The target is a probable cyclic pyranopterin monophosphate synthase (MoaC) from Pyrobaculum aerophilum. The site is a lysine-rich surface of loops, helices and strands, and the binder is a 118-residue nanobody.

Target sequence: MIVDISKKPDVFRYARASANADVKKCNTAVAAKAATVASRYLPFLHPLPLSATAWCKDGKFYVEGIAHWQTGVEMDVLFGVLVGLLGSGAVKIENLRVEIKQKQTTPPIIENVNTSEAPITREGDLVASAYGRMKVVNLDIVKNPVEKGHPIYAAQTAAALNAKRLCELLGGPCPSVQHFKIEIITSDSVEVRTFIKARDITPAPEALFSAGVALLTIWDMIKKYEKDENGQYPYTYISELHLD

Starting nanobody: EVQLVESGGGLVQPGGSLTLSCAASGFTFSEYDLAWYRQAPGKKRELVAAIYSGGSTLYMDSVKGRFTISRDNAKNSVYLQMNSLRAEDTAVYYCARDSPYDYYFDYWGQGTLVTVSS

Predicted complex (target, then binder):
């Protein structure tokens, strides 16, 4: 279910997300663009008129966004970080998290987006597997239907659809997906494993993307229960996302 | 002004029962989801149970079958019936209301202490 927001007022919504990754060049343009269209990929996000900026510093990739709108923008900027890092060639992503979210009376200063040249390399095996782990406070809620639906089943569906859609965001050649499999388990965290076979080019970025989308879909569906009284996520984040 | 006032906490022996109450004011109670959270010393605040405006309920596995959340829209109140209490249920219990504006629990009571000890 997409939650009814028809009575919510417009306010300025700000969020900044980050992740650690070892990339040579940062594709900040892809990240900023991806954040603005995140609702087309994460199934329960409301569309909004987002302005987004991305940058790298000291091994971290950042996306921040602002909208004058009815909903927060933290899931959109998280998605921007994920896609931006994949568009930068990342194969290991750590600590994908919301650094801060807030409502403001005036927009914060957002740096101009610097377009970077970080073309994705499509060399590699035609079979790829990825692993992701998300820390959550309320692990049991992931196993049960919530207001938006069942988090695990929704994540499996969102990941399968999105396994074929990364190249819409990155451009360039798209793998012809021949097989996709996803497993989601709950241990002391939410763990996901994806497996993809493709015909002509490596689906390694798609394995990471689909795993990340699964975790972000779960996060979005449970976020009401994960936020503290100040609307922050002190304990909820994707701790690791990497190729096997 | 939105207010949530918990009551009913106390000392109870293992296996005992306790009913927590939360009196709400300052908003149209029937339109909101309510939840009980708890925080044990040195631990993160965690969800215990939620009740939606439509009446459906959600329970964490650690309390399922032992605790019952309910609401009385006529009395603007939400309740937590706690049965078969265990030492690990010792915590400060908080009543919380969701926000239709910000999609999180934005108003919290001061909490009521539940101690389960022999």
């Amino acid at each position: 279910m997409i939650v009814d927001i028809s009575k919510k007022p417009d306010v300025f919504r700000y969020a900044r997300a980050s992740a650690n990754a070892d990339v040579k060049k940062c594709n900040t343009a892809v990240a900023a663009k991806a954040a603005t269209v995140a609702s087309r990929y994460l199934p329960f996000l409301h569309p909004l008129p987002l302005s987004a900026t991305a940058w790298c510093k000291d091994g971290k990739f950042y996306v921040e966004g602002i909208a004058h709108w009815q909903t927060g923008v933290e899931m959109d900027v998280l998605f921007g970080v994920l896609v931006g890092l994949l568009g930068s060639g990342a194969v290991k992503i750590e600590n994908l998290r919301v650094e801060i979210k807030q409502k403001q009376t005036t927009p914060p200063i957002i740096e101009n987006v610097n377009t970077s040249e970080a073309p994705i390399t499509r060399e590699g095996d035609l079979v790829a597997s990825a692993y992701g782990r998300m820390k959550v406070v309320n692990l049991d809620i992931v196993k049960n239907p919530v207001e938006k639906g069942h988090p695990i089943y929704a994540a499996q569906t969102a990941a399968a659809l999105n396994a074929k859609r990364l190249c819409e965001l990155l451009g360039g050649p798209c793998p012809s997906v021949q097989h996709f499999k996803i497993e989601i388990i709950t241990s002391d965290s939410v763990e996901v494993r994806t497996f993809i076979k493709a015909r002509d080019i490596t689906p390694a970025p798609e394995a990471l993307f689909s795993a990340g989308v699964a975790l972000l879909t779960i996060w979005d569906m449970i976020k009401k229960y994960e936020k503290d009284e100040n609307g922050q996520y002190p304990y909820t984040y994707i701790s690791e996302l990497h190729l096997d | 002004e939105v207010q949530l006032v918990e009551s009913g906490g106390g000392l109870v022996q293992p296996g005992g029962s306790l009913t927590l109450s939360c009196a709400a004011s300052g908003f149209t109670f029937s339109e909101y989801d309510l939840a009980w959270y708890r925080q044990a010393p040195g631990k993160k605040r965690e969800l215990v149970a939620a009740i939606y405006s439509g009446g459906s309920t959600l329970y964490m596995d650690s309390v399922k079958g032992r605790f019952t959340i309910s609401r009385d829209n006529a009395k603007n109140s939400v309740y937590l019936q706690m049965n078969s209490l265990r030492a690990e249920d010792t915590a400060v219990y908080y009543c919380a209301r969701d926000s239709p504006y910000d999609y999180y629990f934005d108003y919290w009571g001061q909490g009521t202490l539940v101690t389960v000890s022999s």

Numbering runs sequentially along each chain, not by an antibody scheme. The structures are computed, and every effect on binding is a prediction model's judgement of the interface, not a measurement.

At the start, the nanobody gathers around two helical target residues, Lys224 and Tyr225. Its Asp33 and Asp98 form salt bridges with the lysine, while its Leu47, Tyr52, Leu58 and Phe105 surround the tyrosine.

The first mutant makes two CDR3 changes, S99N and Y103E. Ser99 has no lasting contact, while Tyr103 lies against target Val3, Lys148, Lys223 and Lys224 and makes a backbone hydrogen bond to Lys227. Predicted affinity increases, and both changes are kept. Glu103 retains the backbone bond and forms salt bridges with target Lys148 and Lys223, whereas Asn99 only grazes target Lys103. An acid among lysines is the likely benefit, though the two changes are not tested apart here.

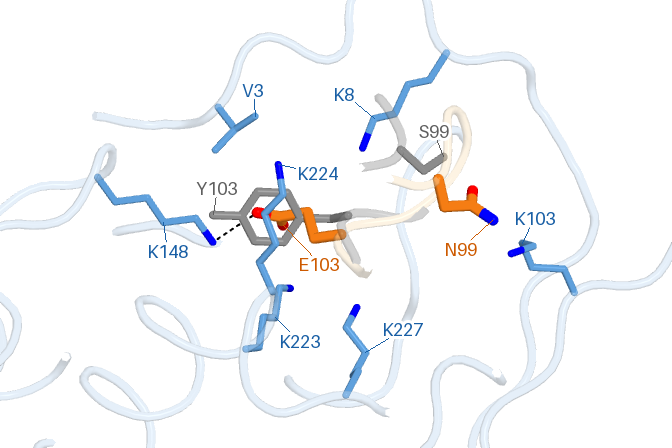
Y103E and S99N with target Lys103, Lys148, Lys223, Lys224 and Lys227; old side chains are gray, new ones orange and target residues blue. The close-ups each come from a single predicted structure, whose polar contacts are dashed; the text counts only contacts that most of the models share.

Next come L58M and E103Q. Leu58 in CDR2 rests on target Ile141 and Tyr225, and Glu103 holds the salt bridges just described. This mutant ranks lower than the best design so far and is dropped. Met58 touches the same partners as leucine, but Gln103 keeps only the backbone bond, so the lost lysine contacts are the more plausible cause.

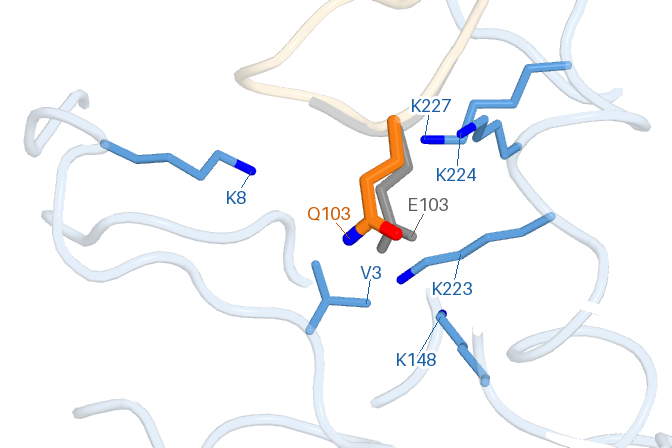
E103Q with target Lys148, Lys223, Lys224 and Lys227.

S56R in CDR2 is paired with the reversion N99S. Ser56 has no stable partner, and Asn99 only brushes target Lys103. By the model, the mutant is slightly more likely to bind, and it becomes the best design so far. Arg56 just reaches target Val146 and Glu147, which may help a little. Asn99 appears dispensable, pointing again to Glu103 for the earlier gain.

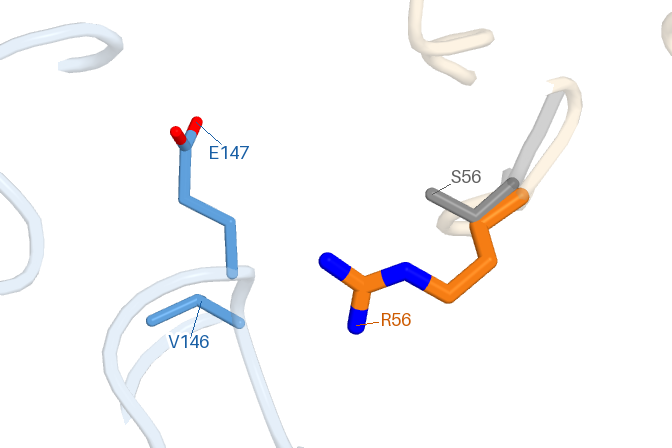
S56R with target Val146 and Glu147.

R56Y then replaces that arginine and its glancing contact with the target loop. Predicted affinity increases slightly, and the tyrosine stays. It lies along target Val146 and Glu147 and hydrogen-bonds to the backbone of Pro145. A rigid ring with a polar tip probably settles on this loop better than a flexible chain does.

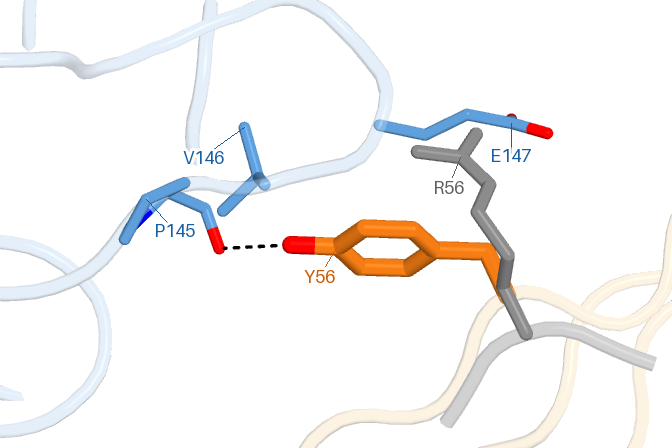
R56Y with target Pro145, Val146 and Glu147.

The following mutant combines Y32N in CDR1, Y56W, and Y107S in CDR3. Of these tyrosines, only Tyr56 consistently engages the target, from Pro145 to Glu147. The ranking hardly moves, and the changes are not kept. Trp56 covers all three loop residues without the hydrogen bond, so broader contact may make up for it. Asn32 and Ser107 find no partners.

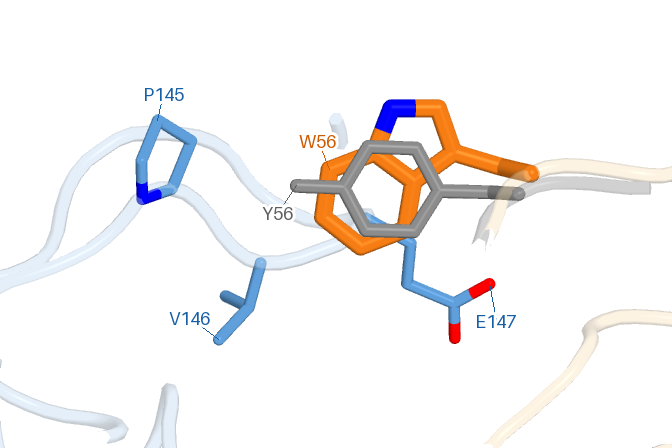
Y56W with target Pro145, Val146 and Glu147.

Y56H alone puts a smaller ring in place of the tyrosine that bonds to target Pro145 and leans on Val146 and Glu147. The model finds this mutant less likely to bind, so Tyr56 remains. His56 makes no sustained contact, suggesting that a ring here must be large enough to reach the loop.

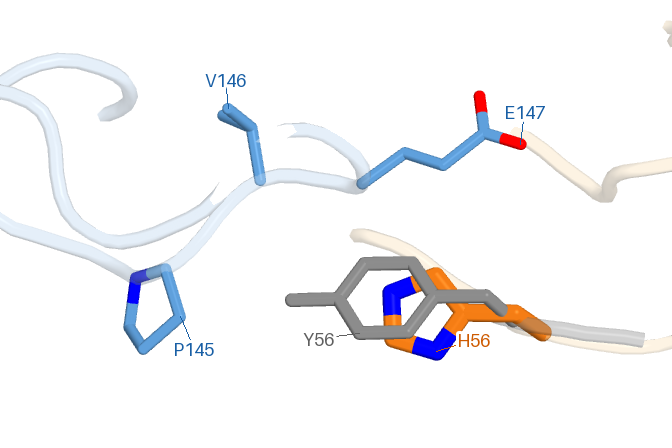
Y56H with target Pro145, Val146 and Glu147.

Back in CDR3, E103W exchanges the glutamate paired with target Lys148 and Lys223 for a large aromatic. Predicted affinity is about the same, and Glu103 is retained. Trp103 keeps the backbone bond to target Lys227 and spreads over Val3, Ile5, Lys8, His46, Thr71, Lys223 and Lys224. Extensive packing can apparently substitute for charge pairing. Glutamine offers neither, and the original tyrosine reaches less of this surface.

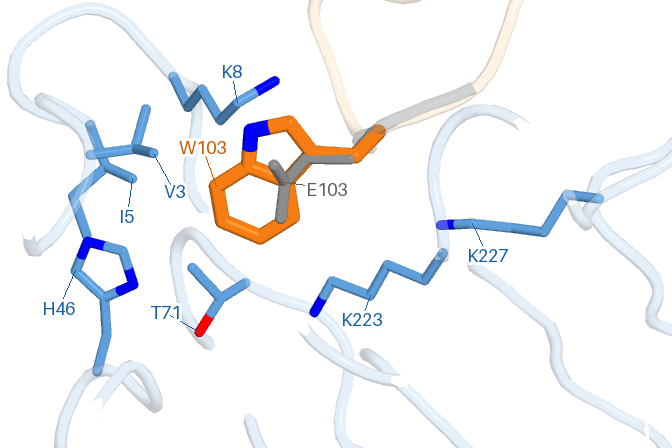
E103W with target Val3, Ile5, Lys8, His46, Thr71, Lys223 and Lys227.

Another mutant carries A50G, M60A and Y107S. Ala50 in CDR2 touches target Tyr225, framework Met60 lies across target Asn138, Asp140 and Ile141, and Tyr107 has no regular partner. It ranks about level with the best design so far and is set aside. Gly50 loses its contact and Ala60 scarcely reaches the target. New contacts elsewhere, including a backbone hydrogen bond from binder Leu47 to target Asn138, may compensate.

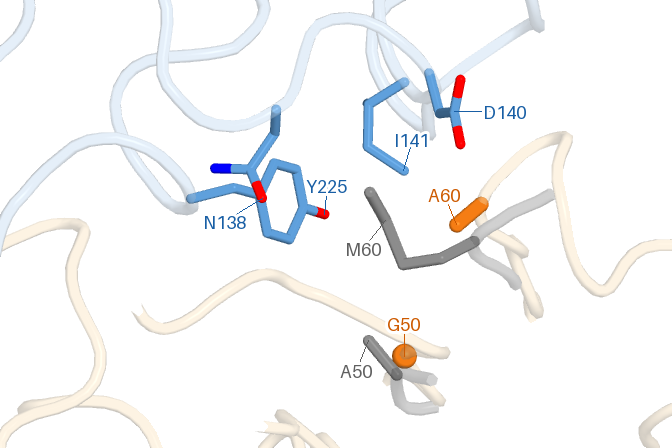
M60A and A50G with target Asn138, Asp140, Ile141 and Tyr225.

Y101E changes a CDR3 residue that sits against target Pro9 and Lys103 and makes a backbone hydrogen bond to Arg13. The predicted likelihood of binding is essentially unchanged, so Tyr101 stays. Glu101 preserves those contacts and adds a salt bridge to target Lys103, but binder Asp61 loses its own to target Lys143. The gains and losses may simply cancel.

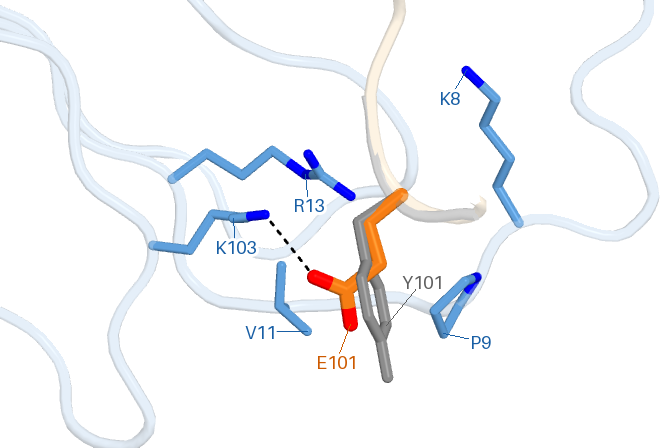
Y101E with target Pro9, Val11, Arg13 and Lys103.

In CDR1, Y32H replaces a tyrosine with no persistent hold on the target. The mutant ranks higher and becomes the best design so far. His32 makes no lasting contact either. Binder Tyr52 and Asp98 now lean on target Lys224, hinting at an indirect effect, but the contacts do not really explain the gain.

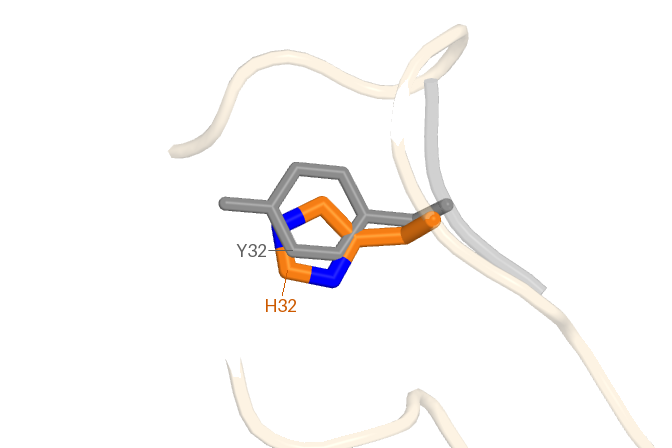
Y32H, with no target residue near enough to be drawn.

On that background come G54S, Y56W and Y107S. Gly54 in CDR2 and Tyr107 lack stable partners, while Tyr56 lies on the target loop from Pro145 to Glu147. Predicted affinity increases, and all three changes are carried forward. Ser54 hydrogen-bonds to target Glu147, Trp56 covers the loop, and Ser107 remains unengaged. Because Y56W and Y107S made little difference alongside Y32N, Ser54 is the likeliest contributor, although no mutant isolates it.

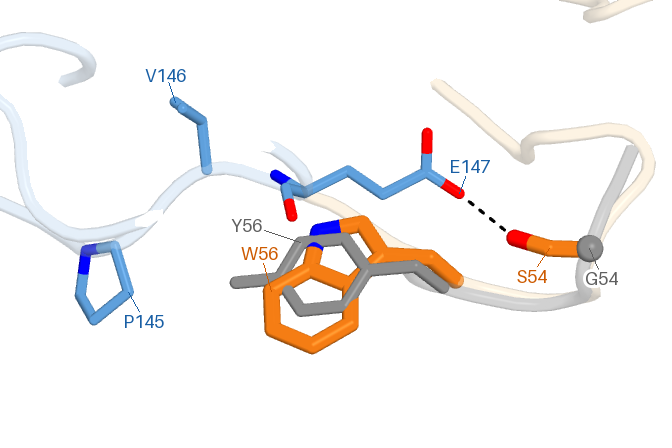
Y56W and G54S with target Pro145, Val146 and Glu147.

Y52W is then tried with S54G. Tyr52 in CDR2 rests against target Glu147 and hydrogen-bonds to Tyr225, and Ser54 bonds to that same glutamate. By the model this mutant is less likely to bind, and it is discarded. Trp52 touches target Val146, Glu147 and Tyr225, hydrogen-bonding to the latter two, while Gly54 has no partner. The missing serine may outweigh the added contacts, or the bulkier ring may itself fit less well.

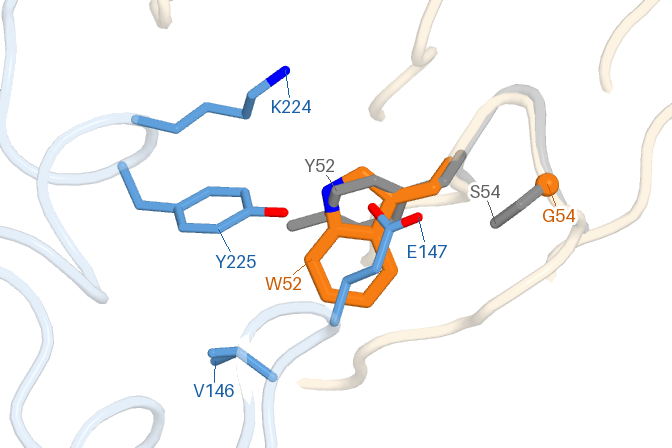
Y52W and S54G with target Val146, Glu147, Lys224 and Tyr225.

S54G is also combined with Y104W. Ser54 holds target Glu147, and Tyr104 in CDR3 lies along target Lys227, Glu229, Asn230 and Gly231. Predicted affinity decreases, and neither change is kept. Trp104 retains the tyrosine's partners and adds target Asp228, while Gly54 again gives up the hydrogen bond. Two lower-ranking mutants sharing S54G strengthen the case for serine, without clearing either tryptophan.

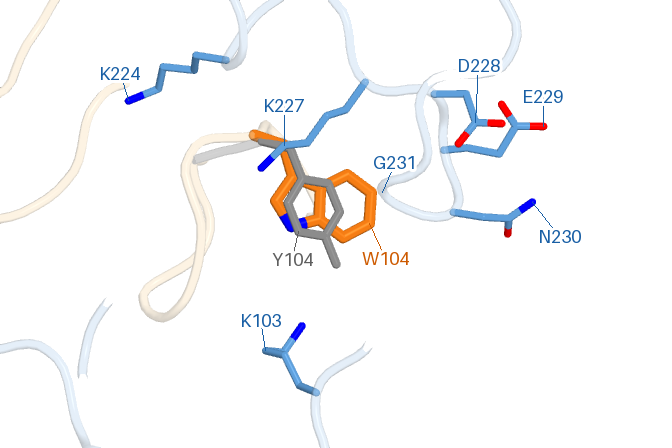
Y104W with target Lys227, Asp228, Glu229, Asn230 and Gly231.

L58F, P100D and D102L arrive together. Leu58 contacts target Ile141 and Tyr225. In CDR3, Pro100 skims target Lys8 and Pro9, and Asp102 forms salt bridges with target Lys101 and Lys227, though it sits near Glu74. The mutant ranks far lower and is rejected. Phe58 trades target Tyr225 for Asn144, Asp100 only grazes target Pro9, and Leu102 loses its salt bridges and lies against target Lys8. Binder Glu103 picks up new basic partners, suggesting that CDR3 shifts, but the loss cannot be assigned to any one change.

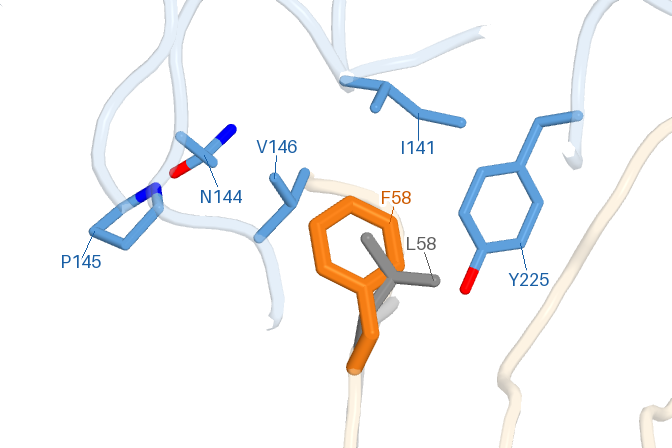
L58F with target Ile141, Asn144 and Tyr225.

The best design overall carries Y32H, G54S, S56W, Y103E and Y107S relative to the starting nanobody. It ranks far higher than the start, and the model is confident in its interface.

Final sequence: EVQLVESGGGLVQPGGSLTLSCAASGFTFSEHDLAWYRQAPGKKRELVAAIYSSGWTLYMDSVKGRFTISRDNAKNSVYLQMNSLRAEDTAVYYCARDSPYDEYFDSWGQGTLVTVSS

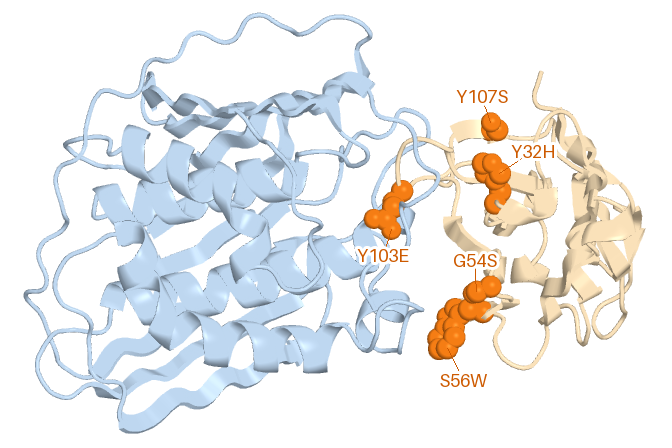
The whole final complex, with the target pale blue, the binder pale orange and the side chains that differ from the start as orange spheres.

The predictions favor a binder that meets this target's lysines with acids: Asp33 and Asp98 for target Lys224, Asp102 for target Lys101 and Lys227, and Glu103 for target Lys148 and Lys223. A broadly packing tryptophan does about as well at position 103, and an extra acid at 101 adds no clear benefit. Around target Tyr225, the modelled interface uses the binder's hydrophobic and aromatic Leu47, Tyr52, Leu58 and Phe105, though none is tested alone. The target loop from Pro145 to Glu147 appears best served by tyrosine or tryptophan at binder position 56 and a hydrogen-bonding serine at 54. Histidine is favored at 32 for unclear reasons.

The predictions argue against histidine at binder position 56. Less directly, since these came in combined changes, they also disfavor glutamine at 103, glycine at 54, and replacing Leu58, Pro100 and Asp102 together with phenylalanine, aspartate and leucine.